# Mutating an antibody Fv against Wallemia ribosomal protein S6

The target was ribosomal protein S6 from Wallemia.

Target sequence: MSYDAISIIACFFQGQIKMPLYNILCVAAHYPEIAPIRELLKTTTQIINNGGGLIKNVDYWGTQTLPNKMIRHQQIYDKGDYVHMSFLASPPLLKNVNNLLKLDPRVIRWQTTKEKM

Starting Fv, numbered sequentially along each chain: VH: QVQLQQSGPRLVRPSQTLSLTCAISGDSITSGNIAWSWIRQSPSRGLEWLGRTYFYFRWKNDYAVSVKSRITVNPDTSRNQFTLQLNSVTPEDTALYYCAREDDLTYDYPTGEFDYWGQGTLVTVSS VL: QSALTQPASVSGSPGQSITISCTGTSSDLGEDDDVNWYQQHPDKAPKVLLYENSYRASGVSSRFSGSKSGNTASLTISGLQAEDQADYHCSSAPSKDNVVFGGGTKLTVL

Predicted structure:
């Protein structure tokens, strides 16, 4: 195993027993380059990992035309980049992630679901 | 700082419509992972959740079964407020009405965590 | 009456610990349902104390703790203080059309 796999495996099993599994669908502003979206994902995954969470999956679903124009941070958007993230986290950690997304000017909308066990 | 300020009539006659308004400051009614609820409190029945509105790509509503046939909760994004309408009221609808912000950690439906409340409006239904 | 059952009243002396129970049916407070707790002083709106059974809301003293086992949730207040005298409510949201509250518990500090 390449890096501290025993610690990662132990954290994952602990997460399955103690931590809920969450999904976030994030709609980010579309930029000409991917770097702003890459930085958003890097920051978000770092907060999750540093808070004792475990990233399960990160998917980029691409740029979509929004069904209605959206206003965020006094700007109007008619399209956005859809990113899906799946991760294990404690409820307090999830609240921190939600606050990060709420304050980030690159984020238009996001929705969080908790998977039932 | 999030604040919810209620307004509306305090006396309503039976069979009329009860209407209340909740104005939001310090947050947006379209904030993600947030729902906006009405809750009432009476000495005989305690706290009773009535319904909510929330935005997930479109406006959605969920209503308590006990009032579903009579209730409407409407957002007003231009004024950053939401309203309660309860039709065909009876004296049993006399209660202290609160609006509340609801944290919706699961967007299939909100979690019932009400973290900010309005000041309350005592509505009396009487002839 | 109330979907969740709480004792009508509890009392304790300053410095003691007290526990308030909240019990529901499997449909109102089942294994997958979480409980929230609220404190309400006279003539004030409720204030959230705990969410998801045991997590304290921002600014809530560590004297407040919670747990859930089966269909019963518990709120424990340690180091009881005069300011803790209030009504306490539990709630659960088992479905999108069903947010339920307990009947409330009046805590008296002797």
């Amino acid at each position: 195993m390449s890096y501290d796999a025993i610690s990662i495996i132990a954290c994952f099993f602990q997460g399955q027993i103690k931590m809920p599994l969450y999904n976030i669908l994030c709609v980010a502003a579309h930029y000409p380059e991917i770097a702003p979206i890459r930085e958003l994902l890097k920051t978000t995954t770092q907060i999750i990992n540093n808070g004792g969470g475990l990233i399960k999956n990160v998917d980029y679903w691409g740029t979509q035309t929004l069904p209605n124009k959206m206003i965020r941070h006094q700007q109007i958007y008619d399209k956005g980049d859809y990113v899906h993230m799946s991760f294990l986290a404690s409820p307090p950690l999830l609240k921190n992630v939600n606050n990060l997304l709420k304050l980030d000017p690159r984020v238009i909308r996001w929705q969080t679901t908790k998977e039932k066990m | 700082q999030v604040q919810l300020q209620q307004s509306g009539p305090r006396l309503v006659r039976p069979s009329q419509t009860l209407s209340l308004t909740c104005a939001i400051s310090g947050d947006s009614i379209t904030s993600g992972n947030i729902a906006w609820s009405w809750i009432r409190q009476s000495p005989s029945r305690g706290l009773e959740w009535l319904g909510r509105t929330y935005f997930y790509f479109r406006w959605k509503n969920d209503y308590a079964v006990s009032v579903k046939s009579r209730i409407t909760v409407n957002p007003d994004t231009s004024r950053n407020q939401f309203t309660l309408q309860l039709n065909s009221v009876t004296p049993e609808d006399t209660a202290l009405y609160y609006c509340a912000r609801e944290d919706d950690l699961t967007y299939d439906y909100p979690t019932g965590e009400f973290d900010y409340w309005g000041q309350g409006t005592l509505v009396t239904v009487s002839s | 009456q109330s979907a969740l059952t709480q004792p009508a009243s509890v009392s304790g002396s300053p410095g003691q610990s007290i526990t308030i129970s909240c019990t529901g049916t499997s449909s109102d407070l089942g294994e997958d349902d979480d409980v929230n707790w609220y404190q309400q002083h006279p003539d004030k709106a409720p204030k959230v104390l705990l969410y998801e059974n045991s997590y304290r809301a921002s600014g809530v003293s560590s004297r407040f703790s919670g747990s859930k086992s089966g269909n019963t949730a518990s709120l424990t207040i340690s180091g009881l203080q005069a300011e803790d005298q209030a009504d306490y409510h539990c709630s659960s949201a088992p479905s999108k059309d069903n947010v339920v509250f307990g009947g409330g518990t009046k805590l008296t500090v002797l």

All structures and binding changes here came from a model's predictions for each variant, and none was measured.

## The heavy-chain loops and the target's strands

The first design carried heavy-chain Leu105Val, in CDR-H3, where the leucine rested against Leu94 on a target helix. The mutation was predicted to be tolerated, without a gain, so the starting Fv remained the current lead. The shorter valine only grazed target Thr112. Heavy-chain Asn33 gained packing against that threonine, while heavy-chain Tyr107 lost its backbone hydrogen bond to it.

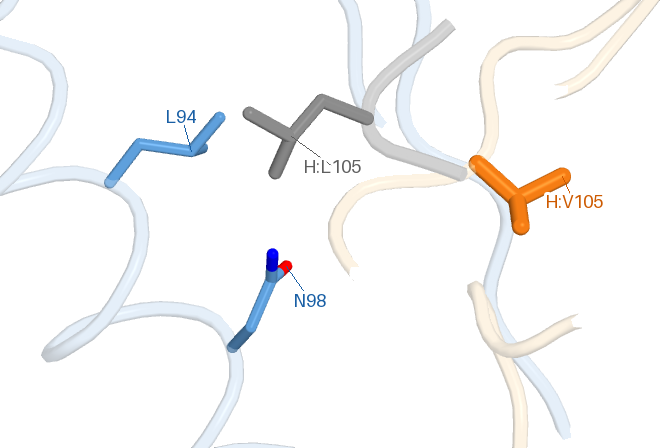
Heavy-chain Leu105Val is shown near target Leu94 and Asn98, with the old side chain gray, the new one orange and the target's residues blue. Only one of the repeated predictions is pictured each time, with dashes for its possible hydrogen bonds; a bond that most other predictions lack is treated as absent in the text.

Heavy-chain Asn33Asp altered a CDR-H1 residue that hydrogen-bonded to target Asn98 and Thr112, including the latter's backbone. It was predicted to impair binding and was dropped. The model could not place this variant reliably, so its contacts were unknown. Asparagine's amide can donate hydrogen bonds whereas aspartate's carboxylate can only accept them, which suggested that the site needed a donor.

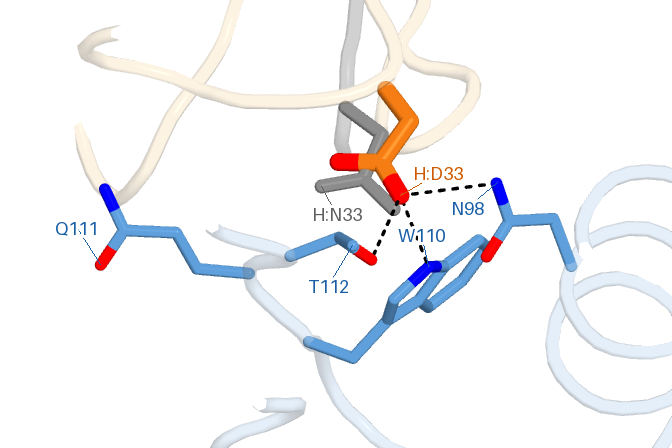
Heavy-chain Asn33Asp is shown with target Asn98, Trp110, Gln111 and Thr112.

In CDR-H3, heavy-chain Asp104Ser replaced a residue that had no consistent partner on the target. The predicted effect was neutral, and the aspartate stayed. Serine found no lasting contact either, which probably explained the indifference. The backbone bond between heavy-chain Tyr107 and target Thr112 again disappeared.

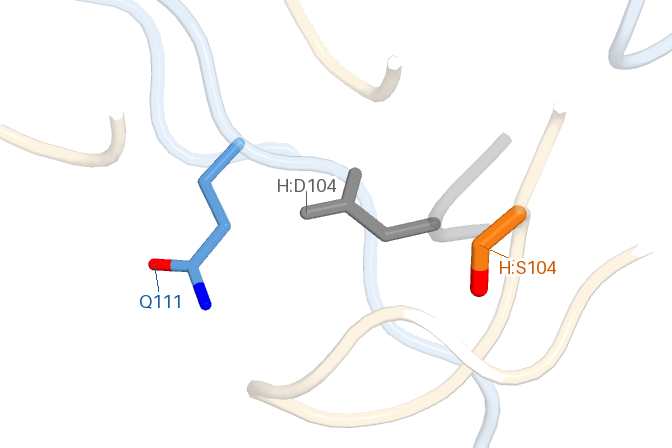
Heavy-chain Asp104Ser is shown beside target Gln111.

Heavy-chain Phe55Tyr added a hydroxyl to a CDR-H2 ring that lay against target Arg109. This was expected neither to help nor to hurt, and it was not kept. Tyrosine leaned on the same arginine, so the hydroxyl apparently added little. Heavy-chain Tyr107 once more lost its bond to target Thr112, which by now looked dispensable.

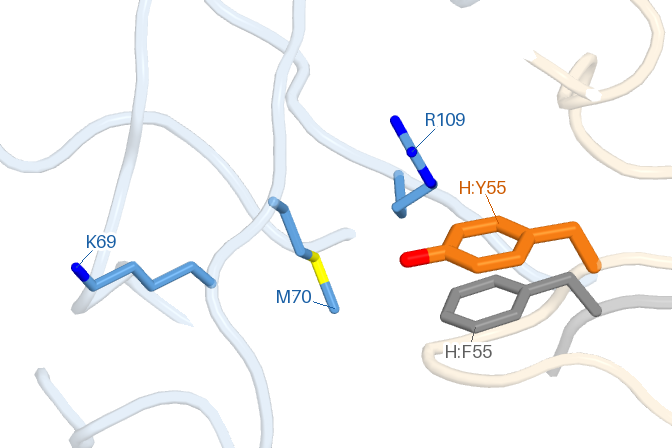
Heavy-chain Phe55Tyr is shown with target Lys69, Met70 and Arg109.

Heavy-chain Thr106Gly removed a CDR-H3 side chain that sat against target Thr113 and Lys114. The mutation was predicted to improve binding, and this design became the current lead. Gly106 formed a backbone-to-backbone hydrogen bond with target Lys114. Around it, heavy-chain Asn33 and Leu105 settled against target Thr112, and heavy-chain Tyr107 against target Lys114. Tyr107 gave up its backbone bond to target Thr112, and heavy-chain Tyr109 its packing against target Lys116. Glycine takes little room and allows backbone angles that threonine resists, so it probably let the loop fit more closely along the target strand.

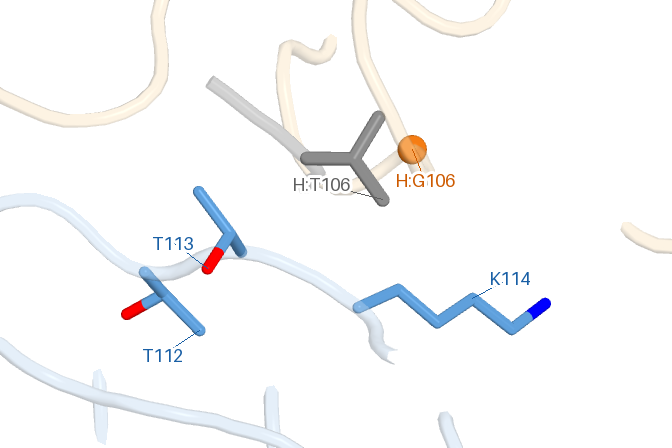
Heavy-chain Thr106Gly is shown along target Thr112, Thr113 and Lys114.

The next design paired heavy-chain Gly32Glu with heavy-chain Glu113Trp. The glycine, in CDR-H1, brushed target Arg109 and Trp110, while the glutamate, in CDR-H3, formed a salt bridge with target Lys95. The pair was predicted to be severely damaging and was discarded. No dependable arrangement of the complex emerged. Losing the salt bridge and crowding the space beside the glycine were both plausible causes, but their effects could not be separated.

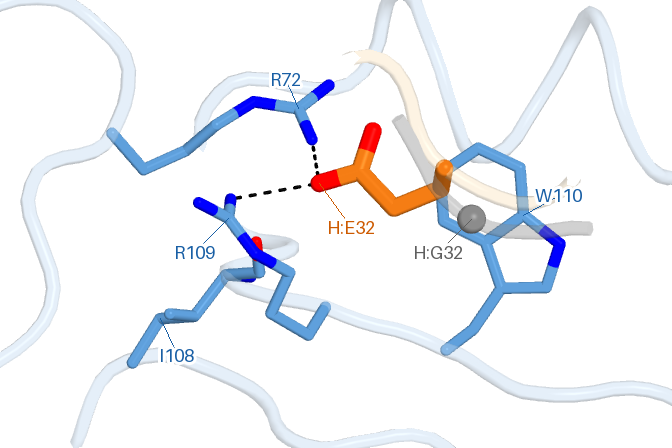
Heavy-chain Gly32Glu is shown with target Arg72, Ile108, Arg109 and Trp110.

## CDR-H2 and CDR-H3 around target Gln111

Heavy-chain Phe55Gln exchanged an aromatic ring for a flexible amide. In the current lead, the phenylalanine touched target Arg109 and also had a backbone hydrogen bond with it. The change was predicted to be tolerated but was not carried forward. Glutamine held no steady contact, while neighboring heavy-chain Phe57 picked up target Arg109 and Gln111, perhaps in compensation. Heavy-chain Leu105 also traded target Thr112 for Lys95. A ring at position 55 therefore seemed optional.

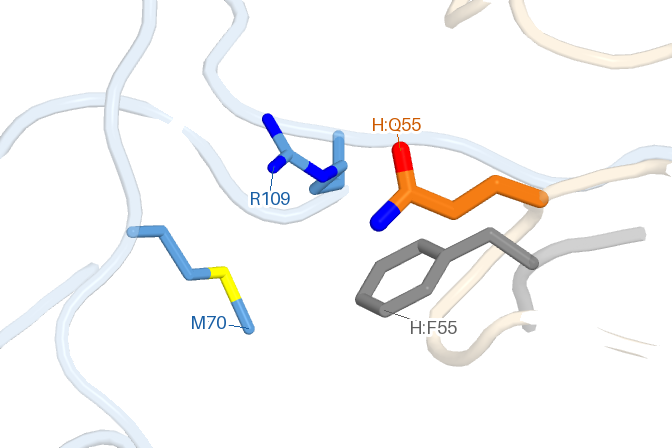
Heavy-chain Phe55Gln is shown near target Met70 and Arg109.

Heavy-chain Asp104Thr and Leu105Val were made together. In the current lead, the aspartate hydrogen-bonded to target Gln111, and the leucine lay against target Leu94 and Thr112. The predicted effect was positive, and both mutations joined Gly106 in the current lead. Thr104 kept the hydrogen bond, and Val105 kept the leucine's partners while adding target Tyr22. Heavy-chain Asn33 also gained hydrogen bonds to target Asn98 and Gln111.

Threonine and valine both branch close to the backbone, which may have steadied the loop beside the flexible glycine. Neither could be credited alone. Leu105Val had been neutral in the starting Fv, so the benefit could have come from Thr104, from the pairing, or from valine's new setting next to Gly106.

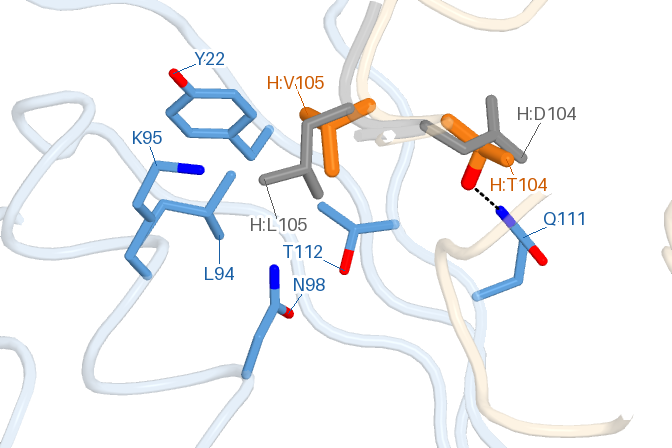
Heavy-chain Asp104Thr and Leu105Val are shown among target Tyr22, Leu94, Gln111 and Thr112.

Another design combined heavy-chain Thr104Ser and Gly106Glu, at the residues hydrogen-bonded to target Gln111 and to the backbone of target Lys114, respectively. It was expected to hurt binding, and the current lead stood. Both bonds vanished: Ser104 only skimmed target Gln111, and Glu106 made glancing contact with target Thr112, Thr113 and Lys114. Heavy-chain Tyr107 lost target Glu115, although heavy-chain Phe57 gained target Arg109. Restoring a side chain at 106 may have spoiled the backbone fit, but the serine could also have contributed.

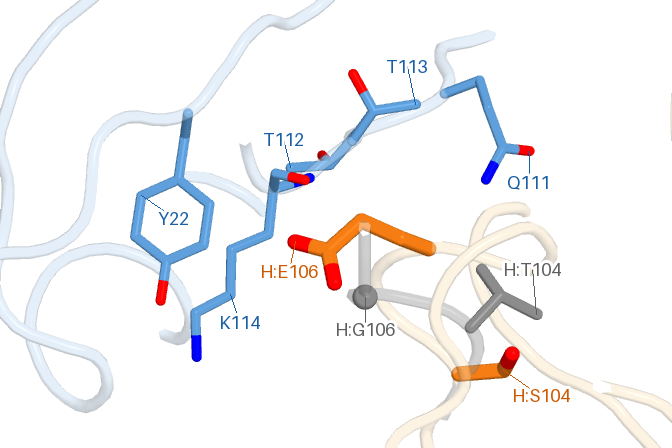
Heavy-chain Thr104Ser and Gly106Glu are shown with target Tyr22 and the stretch from Gln111 to Lys114.

Heavy-chain Phe57Arg put a positive charge in place of a CDR-H2 ring that rested on target Leu25 and Val27. It was predicted to impair binding greatly and was rejected. Arginine found no stable partner. Heavy-chain Asn33 also lost its contacts with target Gln111, and heavy-chain Val105 its packing against target Thr112. The likely reason was that a hydrophobic patch offers a charged group nothing to replace the water it must shed.

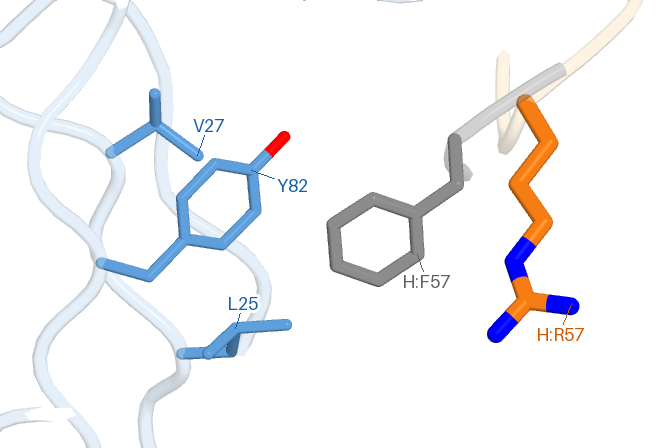
Heavy-chain Phe57Arg is shown with target Leu25, Val27 and Tyr82.

Heavy-chain Val105Ile and Gly106Gln enlarged adjacent CDR-H3 residues. The valine had nestled among target Tyr22, Leu94 and Thr112, and the glycine had bonded to the backbone of target Lys114. The predicted effect was strongly negative, so neither was kept. Ile105 retained only target Leu94, and Gln106 touched the strand lightly, without the backbone bond. Elsewhere, heavy-chain Asn33 lost its hydrogen bond to target Gln111, and heavy-chain Phe57 and Tyr107 lost their packing against target Leu25 and Lys114, respectively.

The added bulk probably did not fit, though the blame could not be divided. Of the residues tried at position 106, only glycine made the backbone bond to target Lys114.

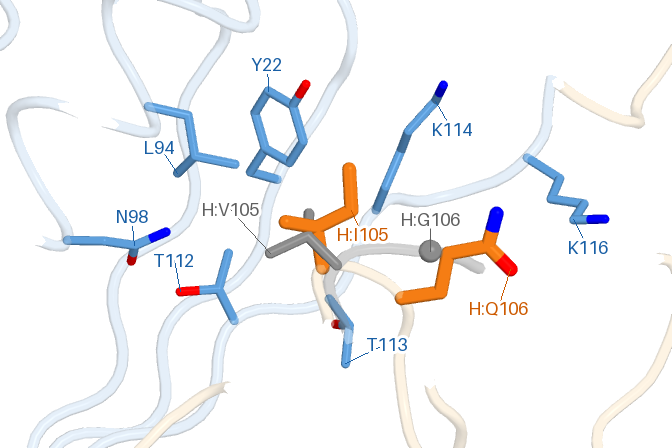
Heavy-chain Val105Ile and Gly106Gln are shown near target Tyr22, Leu94, Thr112, Thr113 and Lys114.

In CDR-H2, heavy-chain Phe55Gln was combined with heavy-chain Tyr56Phe. Phe55 lay against target Met70 and Arg109, with a backbone hydrogen bond to the arginine, and Tyr56 touched target Gln111. The combination was predicted to be advantageous and became the current lead.

Gln55 kept only faint contact, but Phe56 spread across target Leu25, Arg109, Trp110 and Gln111 and made a backbone hydrogen bond with Arg109. Heavy-chain Phe57 left target Leu25 and gained Leu66 and Pro67, while heavy-chain Asn33 lost its hydrogen bond to target Gln111. Removing tyrosine's hydroxyl may have let the ring settle into a less polar spot. The earlier neutrality of Phe55Gln pointed toward Tyr56Phe, but that mutation was never tried alone and may have needed the room its neighbor vacated.

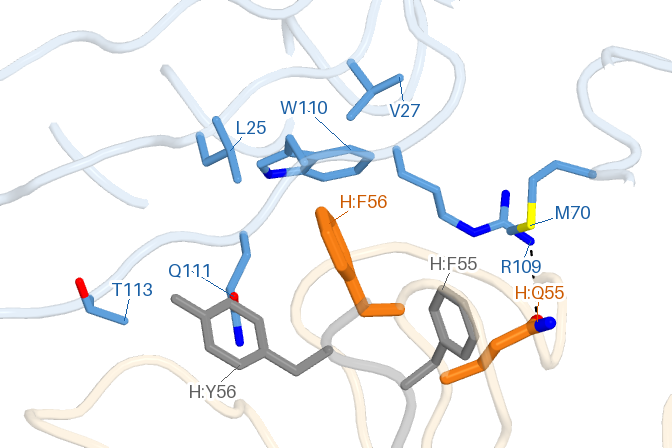
Heavy-chain Phe55Gln and Tyr56Phe are shown with target Leu25, Met70, Arg109, Trp110 and Gln111.

## CDR-L2 and CDR-H1 at the target's helical surface

Light-chain Glu52Trp and Tyr55Ile changed CDR-L2. The glutamate touched target Pro91 and formed a salt bridge with target Lys114, while the tyrosine covered target Pro91 and Pro92. The design was expected to hurt binding badly and was set aside. Trp52 kept Pro91 but had no salt bridge, Ile55 reached only Pro92, and the Fv shifted on the target. Heavy-chain Val105 lost target Tyr22, and heavy-chain Gly106 lost its backbone bond.

The shift also separated the like charges of heavy-chain Arg101 and target Lys102, evidently without offsetting the losses. The original light-chain pair probably helped hold CDR-H3 in register, though their individual shares were unknown.

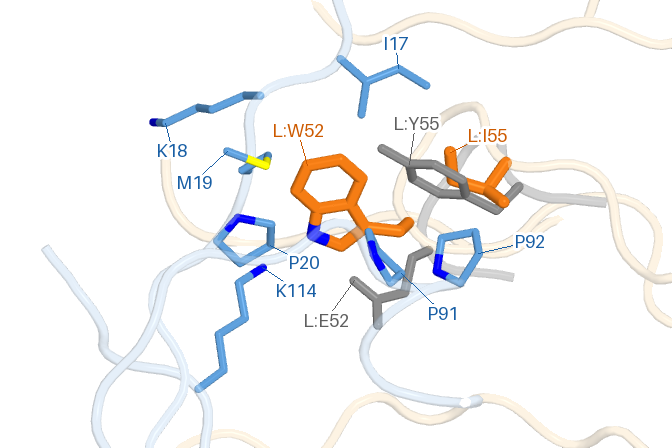
Light-chain Glu52Trp and Tyr55Ile are shown near target Lys18, Pro91, Pro92 and Lys114.

Heavy-chain Ser31Ala removed a hydroxyl from a CDR-H1 residue that just reached target Lys102. Predicted binding was essentially unchanged, and serine was retained. Alanine made the same marginal contact, suggesting that the hydroxyl did little there.

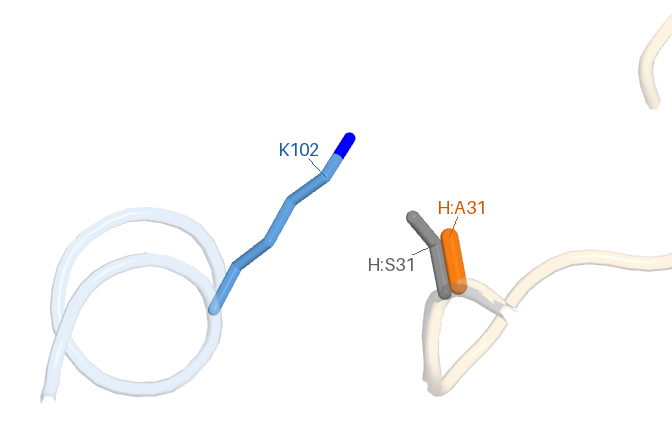
Heavy-chain Ser31Ala is shown beside target Lys102.

## The interface as a whole

The best design carried heavy-chain Phe55Gln, Tyr56Phe, Asp104Thr, Leu105Val and Thr106Gly. It was predicted to bind far better than the starting Fv, and its interface was modelled with confidence.

Final sequence: VH: QVQLQQSGPRLVRPSQTLSLTCAISGDSITSGNIAWSWIRQSPSRGLEWLGRTYQFFRWKNDYAVSVKSRITVNPDTSRNQFTLQLNSVTPEDTALYYCAREDTVGYDYPTGEFDYWGQGTLVTVSS VL: QSALTQPASVSGSPGQSITISCTGTSSDLGEDDDVNWYQQHPDKAPKVLLYENSYRASGVSSRFSGSKSGNTASLTISGLQAEDQADYHCSSAPSKDNVVFGGGTKLTVL

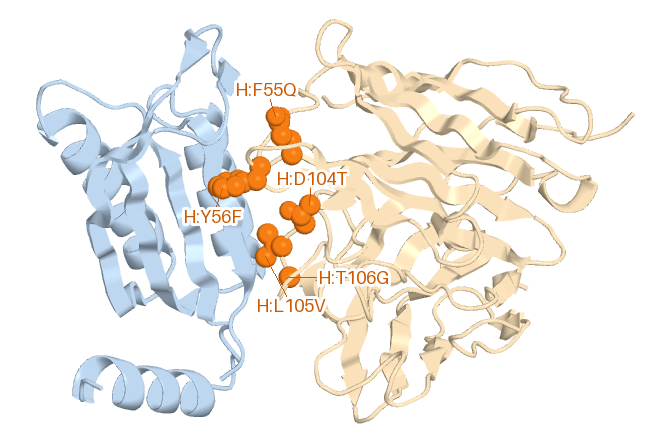
The whole final complex is shown with the target pale blue, the binder pale orange and the side chains that differ from the start as orange spheres.

The predictions favored a compact CDR-H3 segment along the target strand. That meant glycine at heavy-chain 106 for backbone pairing with target Lys114, valine at 105 against target Tyr22, Leu94 and Thr112, and threonine alongside at 104. In CDR-H2 they favored nonpolar rings, with heavy-chain Phe56 over target Leu25 and Arg109 through Gln111, and heavy-chain Phe57 among target Val27, Leu66, Pro67, Met70 and Tyr82. Heavy-chain 33 was better served by a neutral amide than an acid, whereas heavy-chain 31 and 55 accepted the substitutions tried.

Around this core, the best model matched target lysines with acids: Lys95 with heavy-chain Asp103 and Glu113, Lys102 with heavy-chain Asp27, Lys114 with light-chain Asp34 and Glu52, and Lys116 with light-chain Asp32. Light-chain Tyr55 covered target Pro91 and Pro92. The predictions argued against aspartate at heavy-chain 33 and arginine at heavy-chain 57. On the less direct evidence of paired mutations, they also disfavored extra bulk at heavy-chain 32, 105 and 106, loss of the ring at light-chain 55, and tryptophan in place of a salt-bridging glutamate.